# An antibody Fv against chicken prolyl 3-hydroxylase 1

A tyrosine in a loop, just beyond two consecutive prolines, is the landmark of the surface considered here. It belongs to the target, the collagen-modifying enzyme prolyl 3-hydroxylase 1 (P3H1) of Gallus gallus.

Target sequence: SHLVCRTAIDEKQEGRSDNSHEVHVDNCILNAEALVCVKEPPAYTFRDYSAILYLNGDFEGGAFYFTELDAKTQTAEVQPQCGRAVGFSSGSENPHGVKAVTKGQRCAIALWFTL

Starting Fv: VH: QVQLQQSGPRLVRPSQTLSLTCAISGDSVSSNSAAWSWIRQSPSRGLEWLGRTYYRSKWYNDYAVSVKSRITVNPDTSRNQFTLQLNSVTPEDTALYYCTTDYPEYWGFDYWGQGTLVTVSS VL: QSALTQPASVSGSPGQSITISCTGTSSDVGGYNYVSWYQQHPDKAPKVLLYEVSNRPSGVSSRFSGSKSGNTASLTISGLQAEDQADYHCSSYAGSYTYVFGGGTKLTVL

Predicted starting complex, target first:
Amino acid sequence: SHLVCRTAIDEKQEGRSDNSHEVHVDNCILNAEALVCVKEPPAYTFRDYSAILYLNGDFEGGAFYFTELDAKTQTAEVQPQCGRAVGFSSGSENPHGVKAVTKGQRCAIALWFTL
Amino acid sequence: QVQLQQSGPRLVRPSQTLSLTCAISGDSVSSNSAAWSWIRQSPSRGLEWLGRTYYRSKWYNDYAVSVKSRITVNPDTSRNQFTLQLNSVTPEDTALYYCTTDYPEYWGFDYWGQGTLVTVSS
Amino acid sequence: QSALTQPASVSGSPGQSITISCTGTSSDVGGYNYVSWYQQHPDKAPKVLLYEVSNRPSGVSSRFSGSKSGNTASLTISGLQAEDQADYHCSSYAGSYTYVFGGGTKLTVL
């Protein structure tokens, strides 16, 4: 597991679009230009499933989202809510990122599973 | 909060083995969220990643092609440390050696040891 | 000789913005979104400023920002301050278990 907290930098962050985490895949190296995800070291190729557990919801921004392999076409978004969990397979079918936190602080626990 | 403390000799003769140790506090060398790397820095080559060790259900190593035939990076769980061995050194291996942490989710080297300047000369 | 090309030096005055470039190939900077930037003061270990092109770790000033276009990544430092005077290094994943670094850029604050 891994505790991750992201804070809005300051109130002058309004209008900024910096993602809290760029789009990636948990068990392969995403090449968005070539539309492939390659399972090679140093990637953690043995991760099979991933989960995010939100510890709070008193912030703005910070949405978890999924994309196509292009890392740009959003396919789904999960709104943060205290106690909400998002589970997904760790492979190339689930590229994902976290949008910028624009106010407050987002905290979540990341988990990875090997079957 | 992770701290890395390096030790080892600073002078090594050509053809011998360079050995350095990195002691870890604030995390375990067998942590399933970190990897443990060696990077060196020289005026002629800049920064150079050498290799790493990490535990994910079993132990793994990755080594840079340029040194793959001569390098070994080993964990020591009983002392919570990891080591670098570089065989058959030449003056080209003279450099400032760092141990670092590597968190693959972020692809950055977050924590660095203090550095050990190793000179390879007769 | 480094695999990634950075200017050897850059200078600026307090309060100005400067940009440091890092040019690679389609096999590294252009092929992956795994570019990192490090700040190194004299006699100190490097400290990560940005990872995955544009992400700042906790504790890094918002004056540091990053971007990438094609085979070139850029670090921009806005509002230059005296303490920004340092060496700056870029790195990229380059496939086949390879990380590559730039040759470094010395920033002088005038």

Numbering runs sequentially along each chain, and binder residues are marked heavy or light. Nothing here is measured; structures and outcomes alike are computed. Each mutant is made from, and compared with, the best design so far, called the parent sequence.

## 1. Light E52Y, A94T, G95S and Y97S

Light E52Y in CDR-L2 accompanies light A94T, G95S and Y97S in CDR-L3. The starting Fv cannot be placed reliably on the target, so its contacts are unknown. In predicted binding, the mutant is far superior and becomes the parent sequence.

Light Y52 rests against target H21 and H24, while the other three form no lasting contact. The gain cannot be assigned to any one replacement.

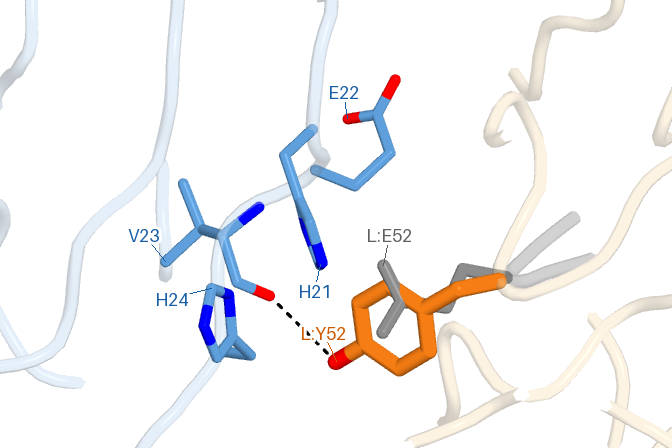
Light E52Y with target H21, E22, V23 and H24, showing the old side chain in gray, the new in orange and the target in blue. Here and below, any dashes link polar atoms that lie close in one sampled model; the discussion ignores those that don't recur across predictions.

## 2. Light G31S and Y52E

Light G31S replaces a CDR-L1 glycine that grazes the target from L30 to E33, and light Y52E removes the ring lying against the histidines. Predicted recognition improves, and both replacements are kept.

Light S31 hydrogen-bonds to target N31 and pairs backbones with target A32. Light E52 makes only glancing contact, so the serine is the likelier source of the gain.

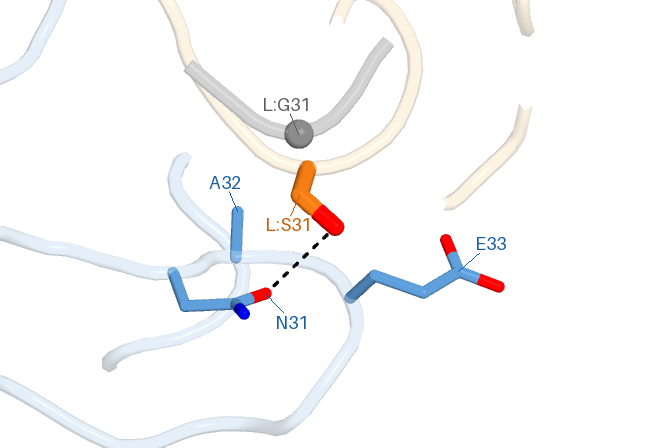
Light G31S with target N31, A32 and E33.

## 3. Light S31G and E52R

Light S31G removes the serine bonded to target N31, and light E52R reverses a charge skirting target H21, E22 and H24. The Fv is expected to bind more loosely, so the parent sequence stands.

Glycine keeps the backbone bond but loses target N31. The arginine meets target H24, and among other shifts light S54 loses its bond to target E22. Either replacement could be responsible.

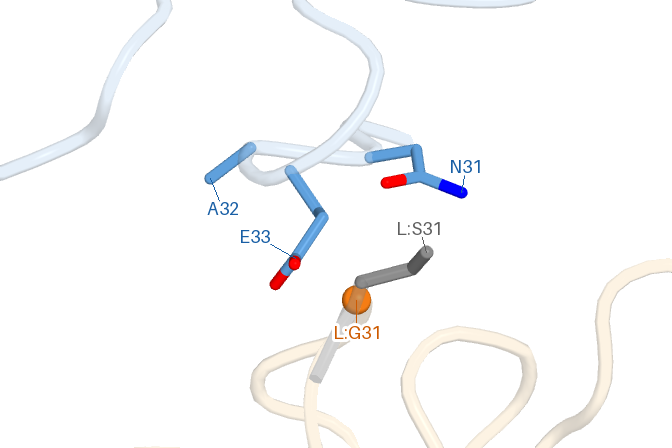
Light S31G with target N31, A32 and E33.

## 4. Light S31G and Y99W

Light S31G, at the partner of target N31, is paired with light Y99W, at a CDR-L3 position without persistent contact. Introducing them brings a predicted decline in binding, and neither is kept.

The tryptophan also finds no partner, leaving the lost bond to target N31 as the most plausible cause.

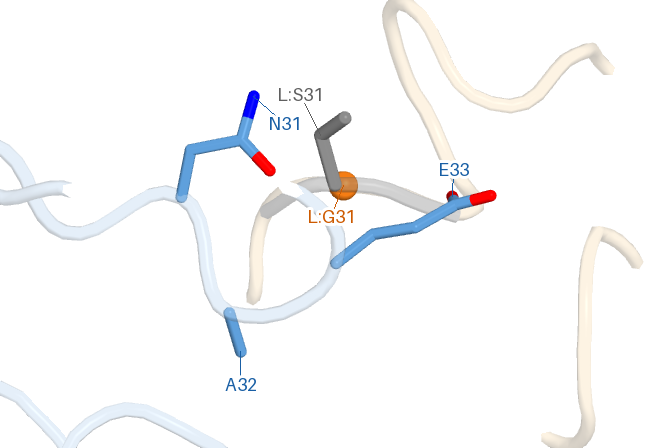
Light S31G beside target N31, A32 and E33.

## 5. Light S31G and N55E

Light S31G and N55E replace residues that hydrogen-bond to target N31 and H21, respectively. The computed verdict is slightly worse, and the parent sequence stays.

Light E55 retains the histidine bond and adds packing there. This may partly offset losing both the target N31 bond and the contact of light S26 with target E33.

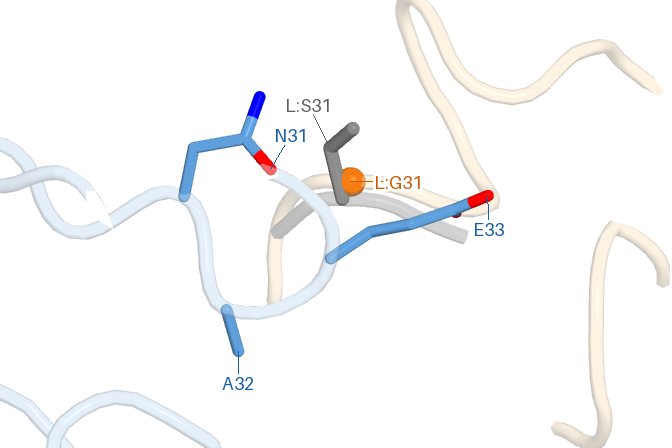
Light S31G near target N31, A32 and E33.

## 6. Light E52S

Light E52S shortens the glutamate that brushes target H21, E22 and H24. In modelled binding, the mutant is about on par with the parent sequence and is not adopted.

Serine just reaches target E22, while contacts elsewhere come and go. The acid apparently contributes little in this setting.

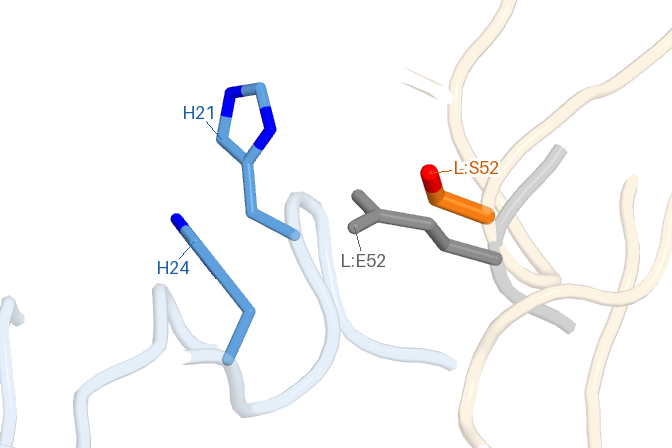
Light E52S with target H21 and H24.

## 7. Light S26R and S31G

Light S26R and S31G replace CDR-L1 serines, the first lying against target E33 and the second bonded to target N31. Predicted recognition roughly equals that of the parent sequence, which is retained.

The target N31 bond disappears again, and light R26 lies against target E33. Charge attraction may compensate, although no salt bridge appears.

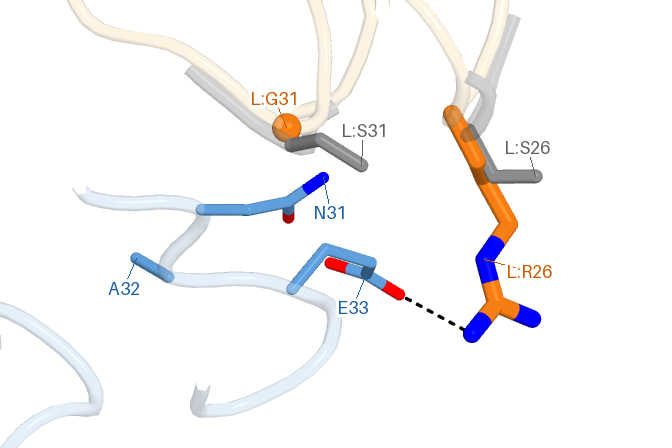
Light S31G and S26R with target N31, A32 and E33.

## 8. Heavy Y103W, light N55Y and R56E

Heavy Y103W enlarges a CDR-H3 ring that grazes target Y44. In CDR-L2, light N55Y replaces the hydrogen-bond partner of target H21, and light R56E reverses a positive charge near target R6 and R16. The Fv is predicted to bind more tightly, and all three carry forward.

Light E56 forms a salt bridge with target R16, and light Y55 covers target V4 and H21. Light E52 also settles against that histidine, while heavy W103 remains marginal. Turning repulsion into attraction probably helps, though that replacement is not isolated here.

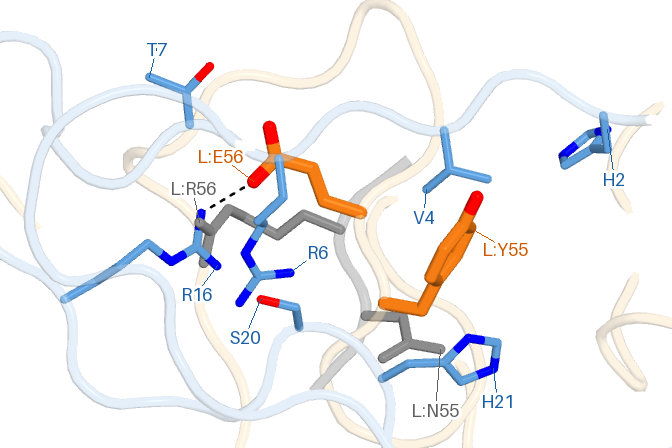
Light N55Y and R56E with target residues including V4, R6, R16 and H21.

## 9. Heavy D27G and light S31G

Heavy D27G removes a CDR-H1 acid with no regular partner, and light S31G removes the serine now engaging target N31, A32 and E33. The result is a decline in computed binding, and both are dropped.

Light G31 keeps only the backbone bond. Heavy Y106 and light E52 also lose their bonds to target H2 and H21, respectively, so the cost may be spread across the interface.

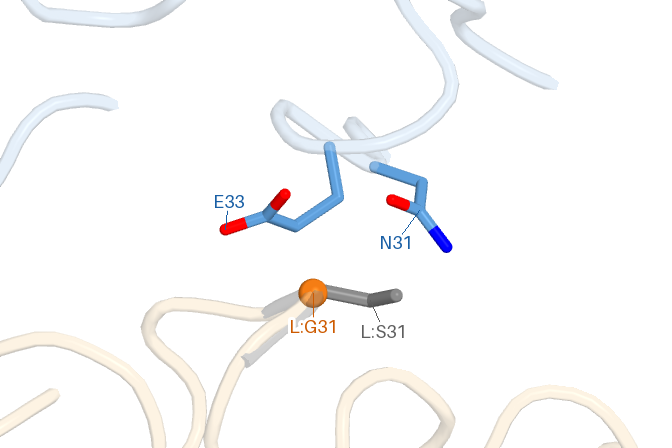
Light S31G with target N31 and E33.

## 10. Heavy W103Y, light S31G and E56R

Heavy W103Y, light S31G and light E56R restore starting residues at positions that graze target Y44, bond to target N31 and pair with target R16. The prediction is worse, and the parent sequence holds.

All three contacts vanish, and light R56 again faces two target arginines. Repulsion and lost polar bonds probably both contribute.

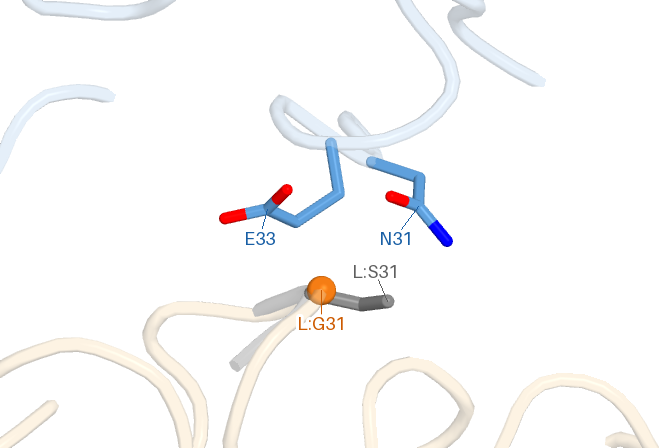
Light S31G beside target N31 and E33.

## 11. Heavy Y111I

Heavy Y111I changes a CDR-H3 residue without sustained target contact. Expected binding is about level with the parent sequence, which stays.

Isoleucine is equally unengaged, suggesting a tolerant position despite some shifted contacts elsewhere.

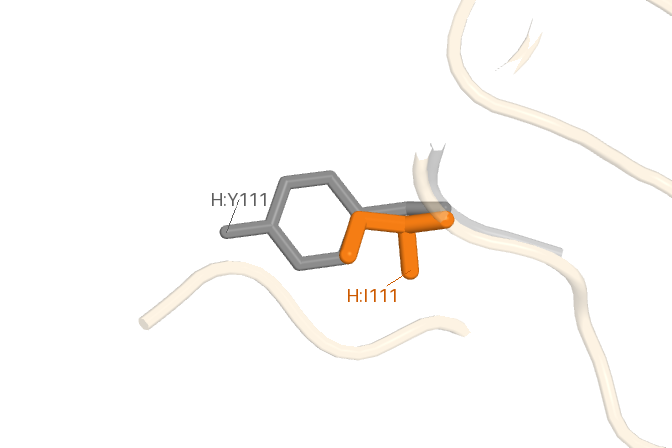
Heavy Y111I, with no target residue near enough to draw.

## 12. Heavy S33E and T101R, light S97K

Heavy S33E replaces a CDR-H1 serine that touches target Y44 and bonds to it through the binder backbone. Heavy T101R and light S97K alter residues with no stable contacts. Modelled recognition improves, and this mutant becomes the parent sequence.

Light K97 lies along target E40 and forms a salt bridge with it, and heavy R56 gains contact with target P42. Heavy E33 preserves the serine's interactions, while heavy R101 finds no partner. The new charge pair is the simplest explanation, but it is not tested alone.

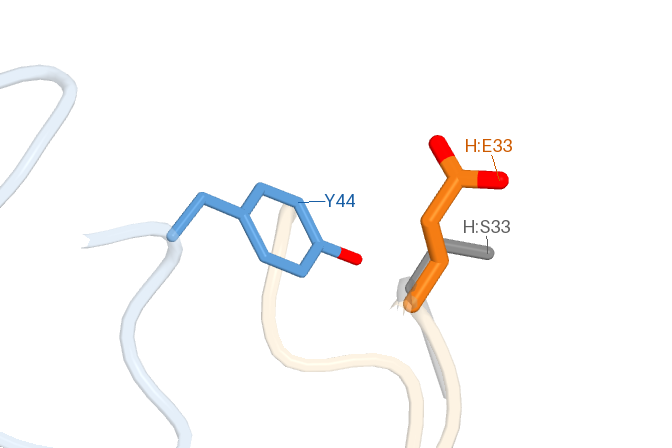
Heavy S33E with target Y44.

## 13. Light Y32I

Light Y32I replaces a CDR-L1 tyrosine that spans target I29, L30 and N31 and hydrogen-bonds to the last. The Fv is predicted to bind much as before, and the tyrosine stays.

Isoleucine only skims target L30 and N31. New heavy-chain contacts with target H2, R6 and P41 may make up the difference.

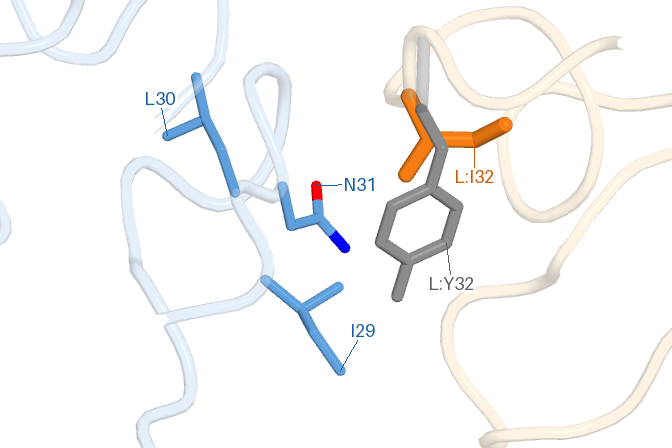
Light Y32I with target I29, L30 and N31.

## 14. Light E56W

Light E56W puts a large aromatic in place of the acid paired with target R16. Introducing it lowers predicted binding, and the glutamate is retained.

Tryptophan leans on target R6 and T7, but the salt bridge is gone and light E52 releases target H21. Packing here seems a poor substitute for complementary charge.

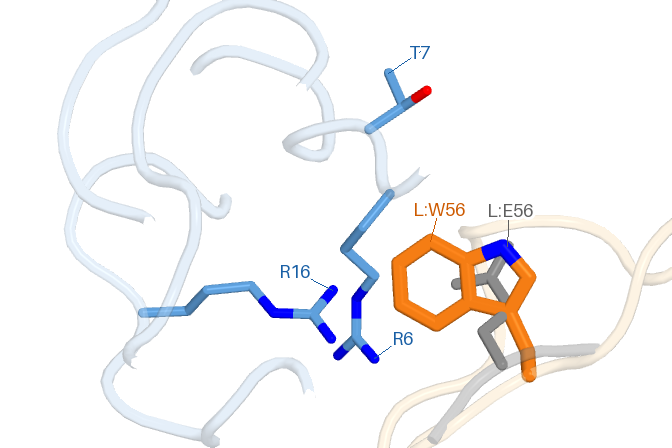
Light E56W with target R6, T7 and R16.

## What the target asks of a binder

Mutant 12 is the best design, with predicted binding far better than at the start. It carries heavy S33E, T101R and Y103W, and light G31S, N55Y, R56E, A94T, G95S and Y97K.

Final Fv: VH: QVQLQQSGPRLVRPSQTLSLTCAISGDSVSSNEAAWSWIRQSPSRGLEWLGRTYYRSKWYNDYAVSVKSRITVNPDTSRNQFTLQLNSVTPEDTALYYCTRDWPEYWGFDYWGQGTLVTVSS VL: QSALTQPASVSGSPGQSITISCTGTSSDVGSYNYVSWYQQHPDKAPKVLLYEVSYEPSGVSSRFSGSKSGNTASLTISGLQAEDQADYHCSSYTSSKTYVFGGGTKLTVL

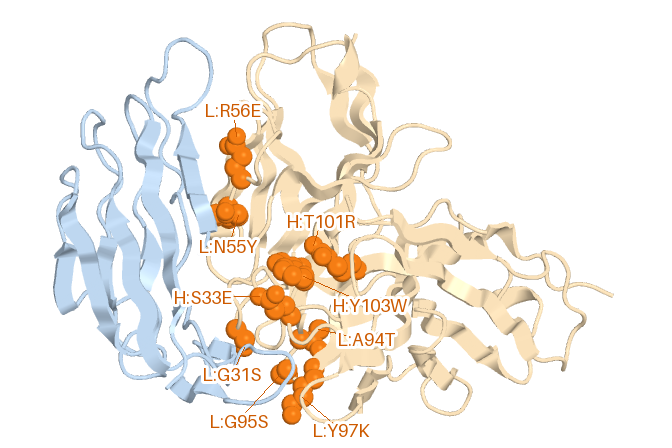
The final complex, with the target pale blue, the binder pale orange and side chains that differ from the start as orange spheres.

In this confidently modelled interface, heavy E33, R52, Y54, R56, Y60, P104 and W107 gather around the target loop from P41 to Y44, and heavy E105 pairs with target R47. Most of these positions are untested.

The predictions favor an acid at light 56 facing target R16, and a small hydrogen-bonding side chain at light 31 for target N31. Less directly, they favor an aromatic at light 55 over target V4 and H21, and a base at light 97 for target E40. Light 32 and heavy 111 tolerate isoleucine. The choices they disfavor are arginine or tryptophan at light 56 and, in most combinations tried, glycine at light 31.